Q: The target is HypB, a bacterial hydrogenase nickel incorporation protein: MKVSLNQKILSRNDQIAQQNREFFAQNGILCLNVISSPGSGKTTLLARTIRYLGDRLKVGVIEGDIRTDHDAQRIRETGAEAVQIETEGACHLSAEQVAAALKVMDAASKDIIFIENVGNLVCPSAFDLGESGRVVLLSVPEGDDKPAKYPGTFAGANIILVNKIDLIDYIPFRLERVLADIQAVNPEATILQVSAETGQGFDAWCDWLVSYRAAVSK

The starting design is a 65-residue minibinder: MDEEDFLDFDEESQEEIAIAELLQALELIRIFYKRNGGGFLKNPTFRRMFYANLEKAIYYAEKLQ

The predicted pose of the binder on its target:
């Protein structure tokens, strides 16, 4: 008889998240969970990212949305494969939903898979999907109080993108406060200022993606 | 996220939102304590963020009752 005294019992979500993580590692896939409020520009940013990367990296996108499949259609217009998950009112994706999407997608052929999570800064941060890392978007029109309001979400980010930076001179936004508050909870995060509308910051963003993909495929 | 931003989510999600908001506050305490020890409230930035999240946690804990 064998006795185990200290084994943790993972929830079903965390068991499946671990399986997803193993799938990504076995296939050299960088999986990034993209977390933001609604209206932050997630889909527009991903579409421009795909076009900017071109043939350098093969991209797949898993789209979570409570109301529509329009985002997956926008991604498909770039030529990338997109799979829509309909969340039916849920405030986050689950690892099981991601696993189901990976079975529909030709996932093993991808270099990067983005998960466009359900639009909010709160629920998605609480659930492991098996992702390699987290991208948090904060847009200038959202204002400058989000890092202080959602410190756990920003502490969990591998990279934070301050999107719609082209609006900084027209909208009240204390950039130095945002940077300081992020650094208070996550001093090791990369923070980039980007505009999906103008392309500002996309060289640095895409260099980060290529480097991170190379690191996880080792 | 404001309370208004959450109105589009279903009722089960409203409970998950409240729990996730509480976890935001707990994670802040863990991070600040790990980095700064028991004196973390002496730093004005940490104190501001801590009290804002404490107020938020109380609000959402009351909604769960």
């Amino acid at each position: 008889m064998k006795v185990s005294l200290n084994q943790k019992i993972l929830s079903r979500n965390d068991q499946i998240a671990q399986q997803n993580r193993e799938f990504f590692a076995q296939n050299g896939i960088l999986c990034l969970n993209v977390i933001s409020s609604p209206g932050s520009g997630k889909t527009t940013l991903l579409a421009r990212t795909i076009r900017y990367l071109g043939d350098r990296l093969k991209v797949g996108v898993i789209e979570g949305d409570i109301r529509t499949d329009h985002d997956a259609q926008r991604i498909r217009e770039t030529g990338a494969e997109a799979v829509q998950i309909e969340t039916e009112g849920a405030c986050h994706l689950s690892a099981e939903q991601v696993a189901a999407a990976l079975k529909v997608m030709d996932a093993a052929s991808k270099d990067i898979i983005f998960i466009e999570n359900v639009g909010n800064l709160v629920c998605p941060s609480a659930f492991d999907l098996g992702e390699s890392g987290r991208v948090v978007l904060l847009s200038v029109p959202e204002g400058d109080d989000k890092p202080a309001k959602y410190p756990g979400t920003f502490a969990g980010a591998n990279i934070i993108l301050v999107n719609k930076i082209d609006l900084i001179d027209y909208i009240p936004f204390r950039l130095e406060r945002v940077l300081a508050d992020i650094q208070a909870v996550n001093p090791e995060a990369t923070i980039l200022q980007v505009s999906a509308e103008t392309g500002q910051g996309f060289d640095a963003w895409c260099d980060w993606l290529v480097s991170y993909r190379a690191a996880v495929s080792k | 996220m404001d309370e208004e931003d959450f109105l589009d989510f279903d009722e089960e999600s409203q409970e998950e939102i409240a729990i996730a908001e509480l976890l935001q506050a707990l994670e802040l305490i863990r991070i600040f304590y790990k980095r700064n020890g028991g004196g973390f409230l002496k730093n004005p930035t940490f104190r501001r963020m801590f009290y804002a999240n404490l107020e938020k946690a109380i609000y959402y804990a009351e909604k769960l009752q």

Where does it sit?

A: It lies across target loops bearing Gly89 to His92 and Val122, and reaches the largely helical stretches from Ala148 to Thr153 and Arg177 to Val185. All structures and binding outcomes here are computed predictions, not measurements.

Q: The first trial is D8W+M49W. The binder's Asp8, in helix 1, has no steady contact, while Met49, in helix 3, rests on target Ala148 and Asp181. What happens?

A: The pair is predicted to bind far worse, and the binder cannot be placed with confidence. Tryptophan may be too bulky at 49, but neither replacement is isolated.

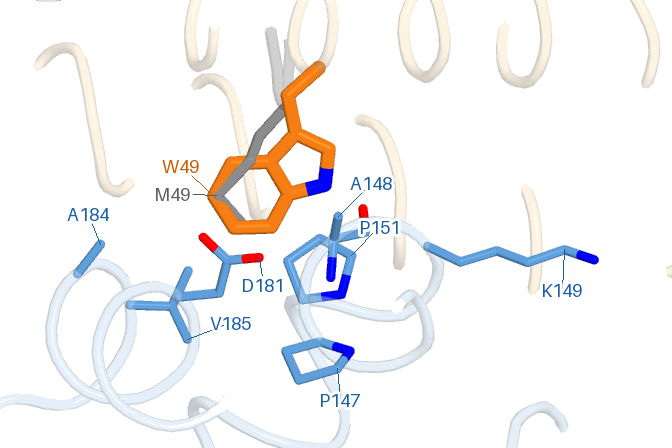
M49W near target Ala148 and Asp181, with the old side chain gray, the new one orange and target residues blue. The close-ups each come from a single predicted structure, whose polar contacts are dashed; a bond that most other predictions lack is treated as absent in the text.

Q: What about E16H+L23Q, in helix 2? Glu16 hydrogen-bonds to target His92 and touches Phe127; Leu23 has no regular partner.

A: Predicted affinity is lower than for the starting design. His16 meets target His92 without the hydrogen bond or the Phe127 contact, and Gln23 grazes target Ala126. The losses at 16 may be responsible, though either replacement could contribute.

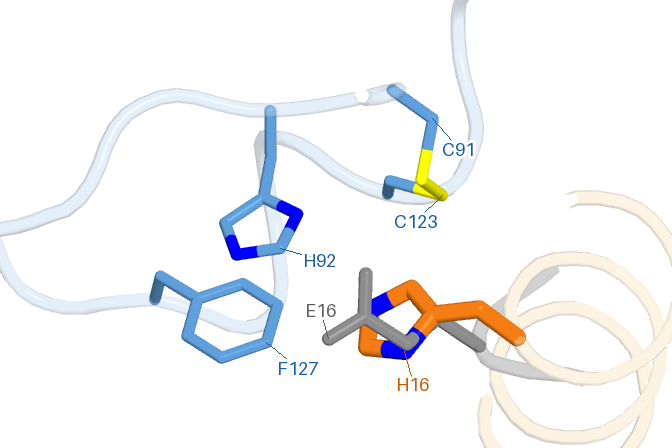
E16H beside target His92 and Phe127.

Q: Further along that helix, Leu28 touches target Pro151, and Phe32 touches target Ala184 and Val185. How does L28F+F32M fare?

A: It comes out far behind the start in the prediction. No reliable placement emerges, so contacts cannot explain why.

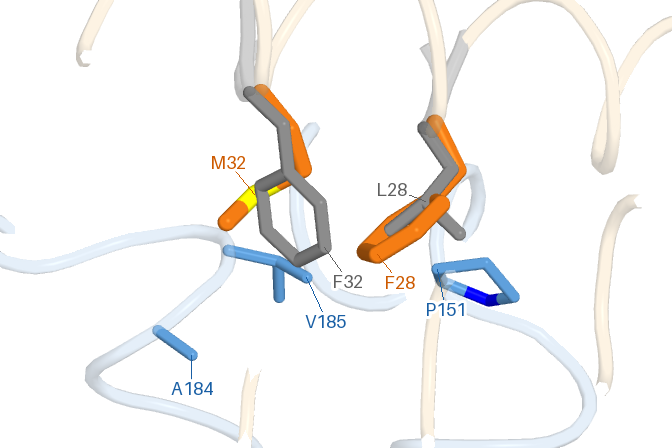
L28F+F32M with target Pro151, Ala184 and Val185.

Q: And E16M, at the glutamate that meets target His92 and Phe127?

A: The modelled interaction gets stronger, making this the best design so far. Met16 lies against target Cys91, His92, Cys123 and Phe127. A flexible, nonpolar chain probably fits this largely hydrophobic patch well enough to outweigh the lost hydrogen bond.

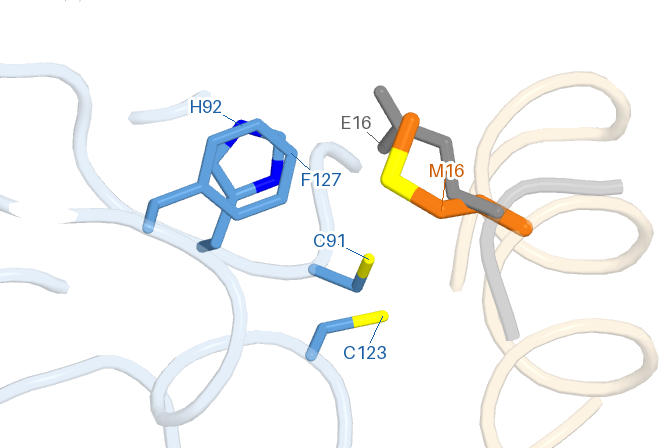
E16M among target Cys91, His92, Cys123 and Phe127.

Q: Binder Arg48, in helix 3, forms a salt bridge with target Asp181 but also touches the like-charged Arg177. What does R48F do?

A: It is predicted to diminish binding relative to the E16M design. Phe48 contacts target Ala148 and Arg177. The salt bridge seems worth more than relief from the repulsion.

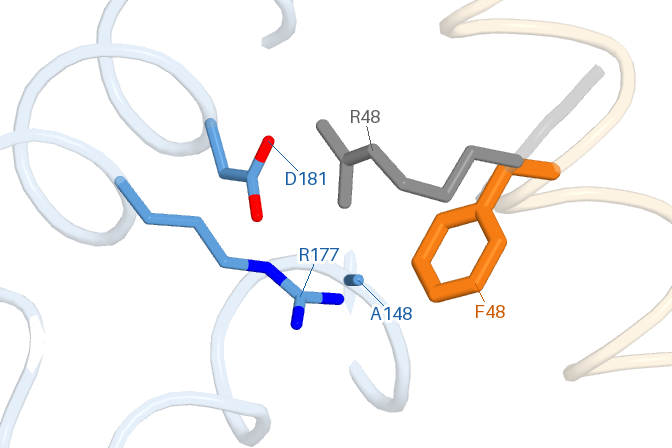
R48F with target Ala148, Arg177 and Asp181.

Q: In the binder's opening loop, Met1 touches target Asn120 and makes a backbone hydrogen bond to Tyr150. What about M1L?

A: That design is predicted to bind worse. Leu1 keeps the hydrogen bond but loses target Asn120, perhaps because its branched chain has less reach.

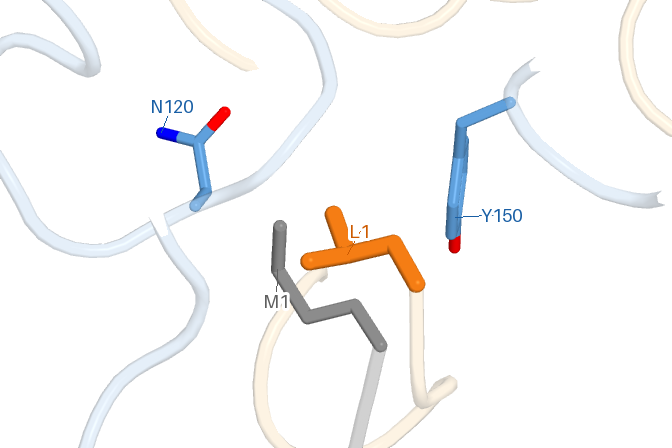
M1L near target Asn120 and Tyr150.

Q: What does L28F do alone, where the binder's leucine meets target Pro151?

A: Predicted affinity is much lower. Phe28 still touches the proline, but neighboring contacts shift, and binder Glu21 loses its hydrogen bond to target Tyr150. The larger ring may disturb how helix 2 sits.

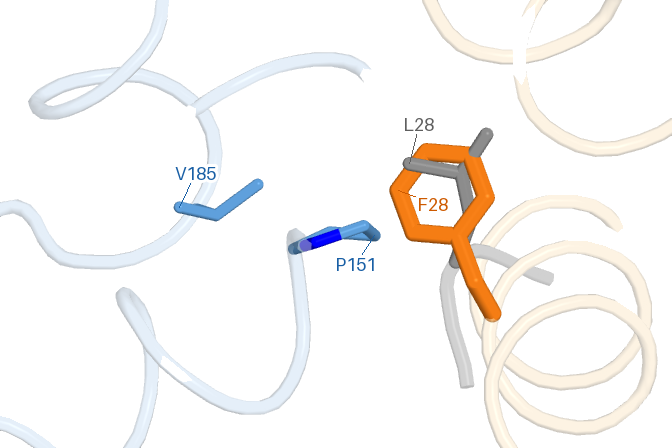
L28F beside target Pro151 and Val185.

Q: Next door, binder Glu27 lies against target Gly152. How does E27A do?

A: Predicted binding is about the same, and the replacement is not kept. Ala27 only brushes that glycine, suggesting the glutamate's contact adds little.

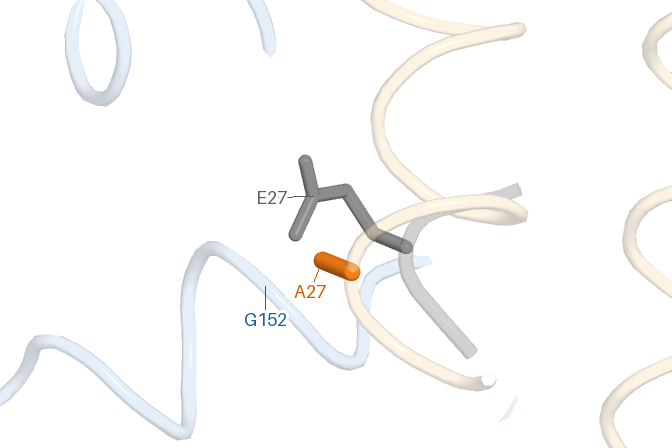
E27A next to target Gly152.

Q: And M16Y, where the methionine touches target Cys91, His92, Cys123 and Phe127?

A: The modelled interaction gets much weaker. Of those partners, Tyr16 retains only His92, as histidine did. A rigid ring apparently cannot follow this surface as methionine can.

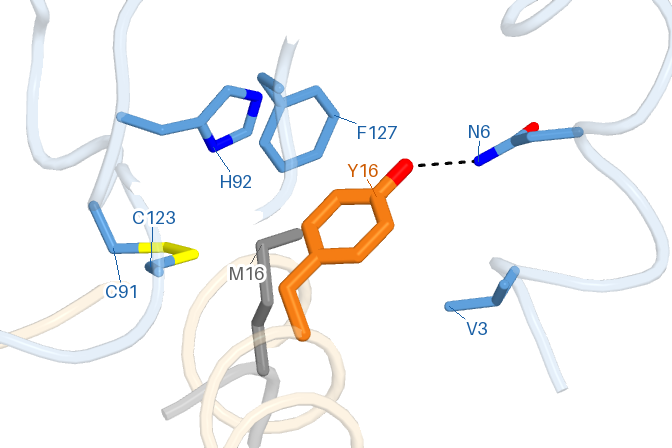
M16Y with target Cys91, His92, Cys123 and Phe127.

Q: Arg35, in helix 2, hydrogen-bonds to the backbone of target Ala184 and touches Pro187. What comes of R35Q?

A: The prediction is essentially level, so arginine stays. Gln35 makes the same hydrogen bond, which suggests that the charge and the proline contact are dispensable.

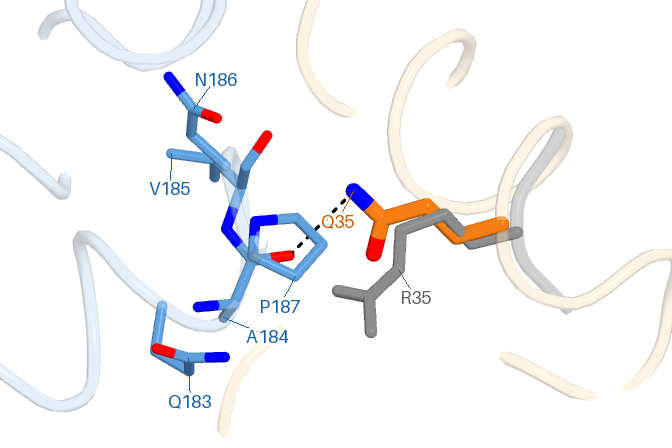
R35Q near target Ala184 and Pro187.

Q: L28I puts an isomer in place of the leucine on target Pro151. Does that matter?

A: It comes out behind in the prediction. Ile28 still meets the proline, but distant binder Asp10 loses its contacts with target Gly89. Branching nearer the backbone may shift the whole binder.

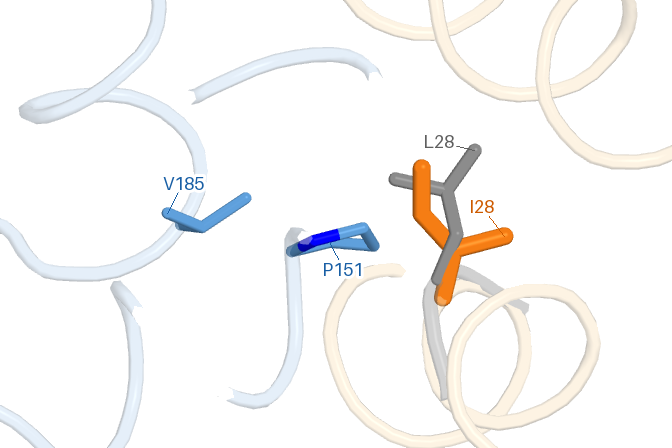
L28I beside target Pro151 and Val185.

Q: What about D10T+Q24N? Binder Asp10, in a loop, pairs backbones with target Gly89. Gln24, in helix 2, touches target Val122, Tyr150 and Pro151, and hydrogen-bonds to Thr153 and the Gly152 backbone.

A: Together they are predicted to diminish binding greatly. Thr10 loses the backbone pairing. Asn24 keeps both hydrogen bonds and adds one to target Ser125, but leaves Pro151. Either loss could matter.

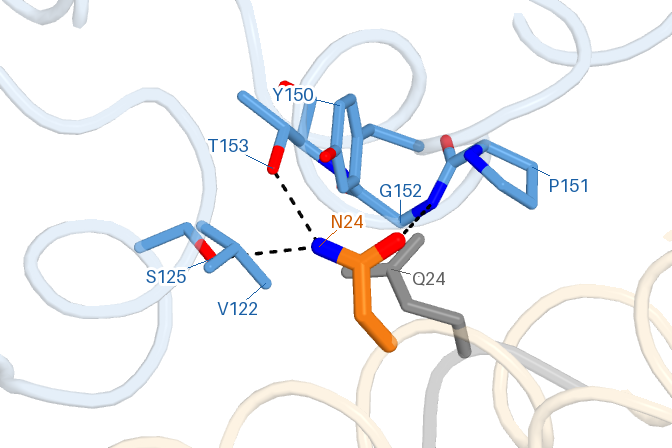
Q24N near target Ser125, Gly152 and Thr153, with the old binder laid onto the new pose.

Q: The binder's loop residue Phe9 sits among target Ile66, Ala90, Cys91 and Val118, while Leu28 meets target Pro151. How does F9L+L28I fare?

A: It is predicted to bind far worse. Leu9 only skims target Gly89 and Cys91, while Ile28 stays on the proline. L28I alone costs less, so the aromatic ring probably fills space that leucine cannot.

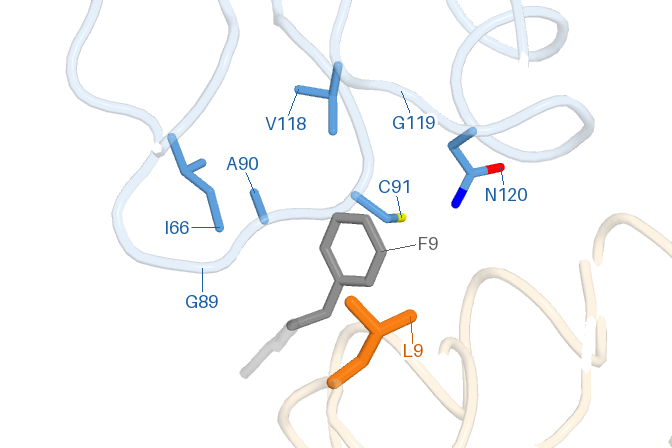
F9L among target Ile66, Gly89, Cys91 and Val118.

Q: And Q24N alone, at the glutamine spanning target Val122 and Tyr150 to Thr153?

A: Predicted affinity is far lower. Asn24 hydrogen-bonds to the backbone of target Gly152 and Thr153 but loses the close packing. Glutamine's extra methylene likely lets it bond and pack without pulling the helix out of position.

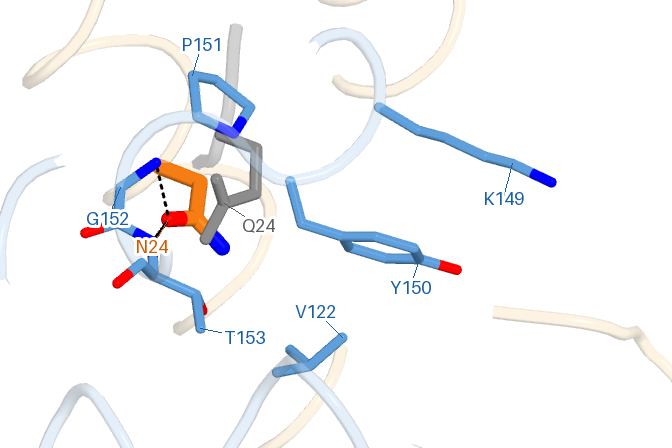
Q24N with target Val122 and Lys149 to Thr153.

Q: Lys56, in helix 3, touches target Lys149 and Tyr150 and hydrogen-bonds to the Lys149 backbone. What does K56L do?

A: It is predicted to boost binding, and joins E16M in the best design so far. Leu56 touches both residues without the hydrogen bond. Removing a positive charge beside a target lysine while keeping nonpolar contact plausibly helps.

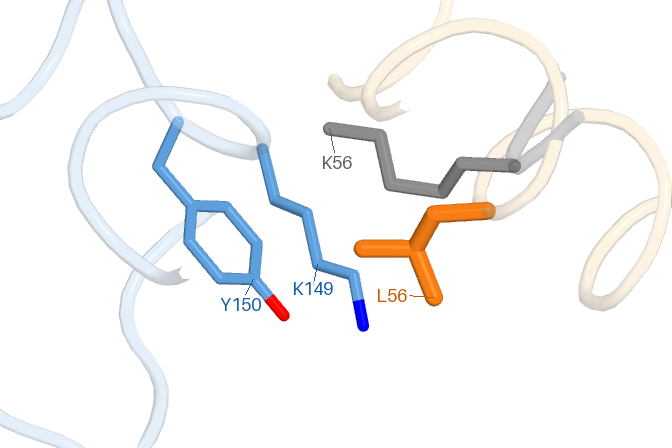
K56L against target Lys149 and Tyr150.

Q: In helix 2, Glu21 now touches target Tyr150, and Glu27 touches target Gly152. What about E21H+E27L?

A: The pair comes out ahead in the prediction, and both are carried forward. His21 stays against target Tyr150, and Leu27 lightly touches target Gly152 and Ala155. Binder Asp10 and Gln24 gain hydrogen bonds to the target backbone at Ala90 and Lys149, respectively. Shedding two charges may make burial easier, but the credit cannot be divided.

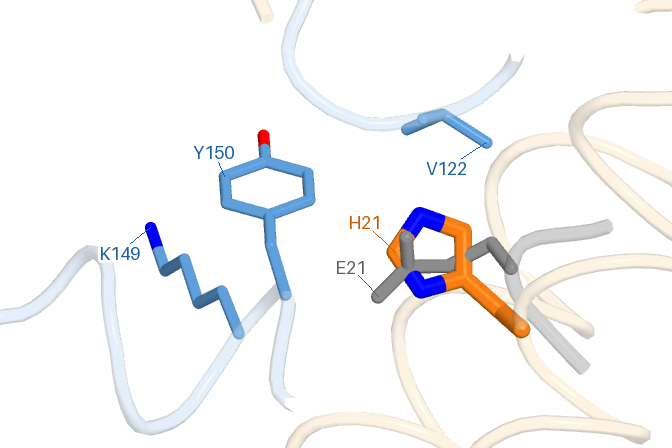
E21H near target Val122, Lys149 and Tyr150.

Q: Ala20, on the same helix, scarcely reaches target Val122. How does A20M do?

A: Predicted affinity hardly moves, so alanine remains. Met20 settles against target Val122 and Ala126, while binder Asp10 loses its bond to target Ala90. The changes may cancel.

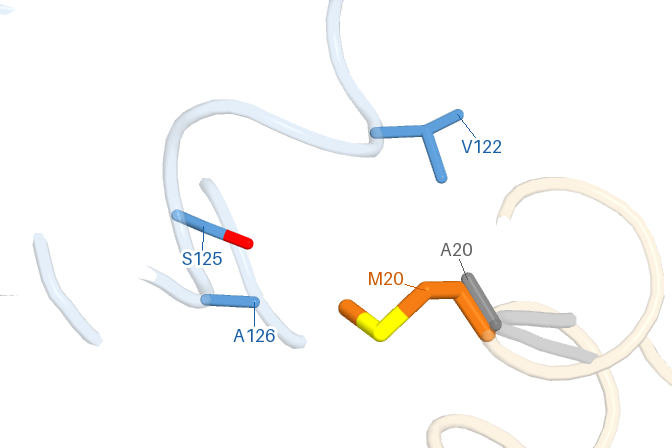
A20M beside target Val122 and Ala126.

Q: One turn away, binder Ile17 rests on target Val122 and Cys123. What follows from I17S?

A: The modelled interaction gets far weaker. Ser17 makes only faint contact with either, probably because it is too small and polar to cover this hydrophobic spot.

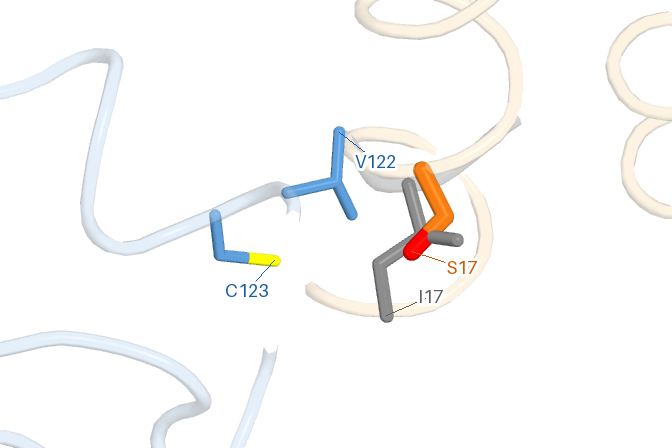
I17S with target Val122 and Cys123.

Q: Which design is best overall?

A: The one carrying E16M+E21H+E27L+K56L, which has a confidently modelled interface and is predicted to bind far better than the start: MDEEDFLDFDEESQEMIAIAHLLQALLLIRIFYKRNGGGFLKNPTFRRMFYANLELAIYYAEKLQ

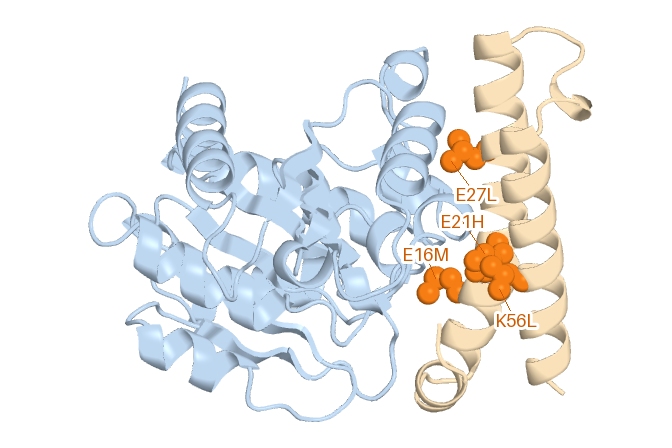
The final complex, with the target pale blue, the binder pale orange and side chains that differ from the start as orange spheres.

Q: What does this target want from a binder?

A: The predictions favor closely fitted nonpolar side chains around target Cys91, Val122 and Cys123: an aromatic ring at binder position 9, a flexible methionine at 16 and an isoleucine at 17. Along target Lys149 to Gly152, they favor glutamine's reach at binder position 24, leucine's shape at 28 and leucine over lysine at 56, with histidine at 21 and leucine at 27 supported only as a pair. They also favor keeping binder Met1 and the salt bridge from Arg48 to target Asp181.

Binder positions 20, 27 and 35 tolerate the replacements tried. The predictions argue against rings at 16, phenylalanine or isoleucine at 28, and shorter side chains at 17 or 24.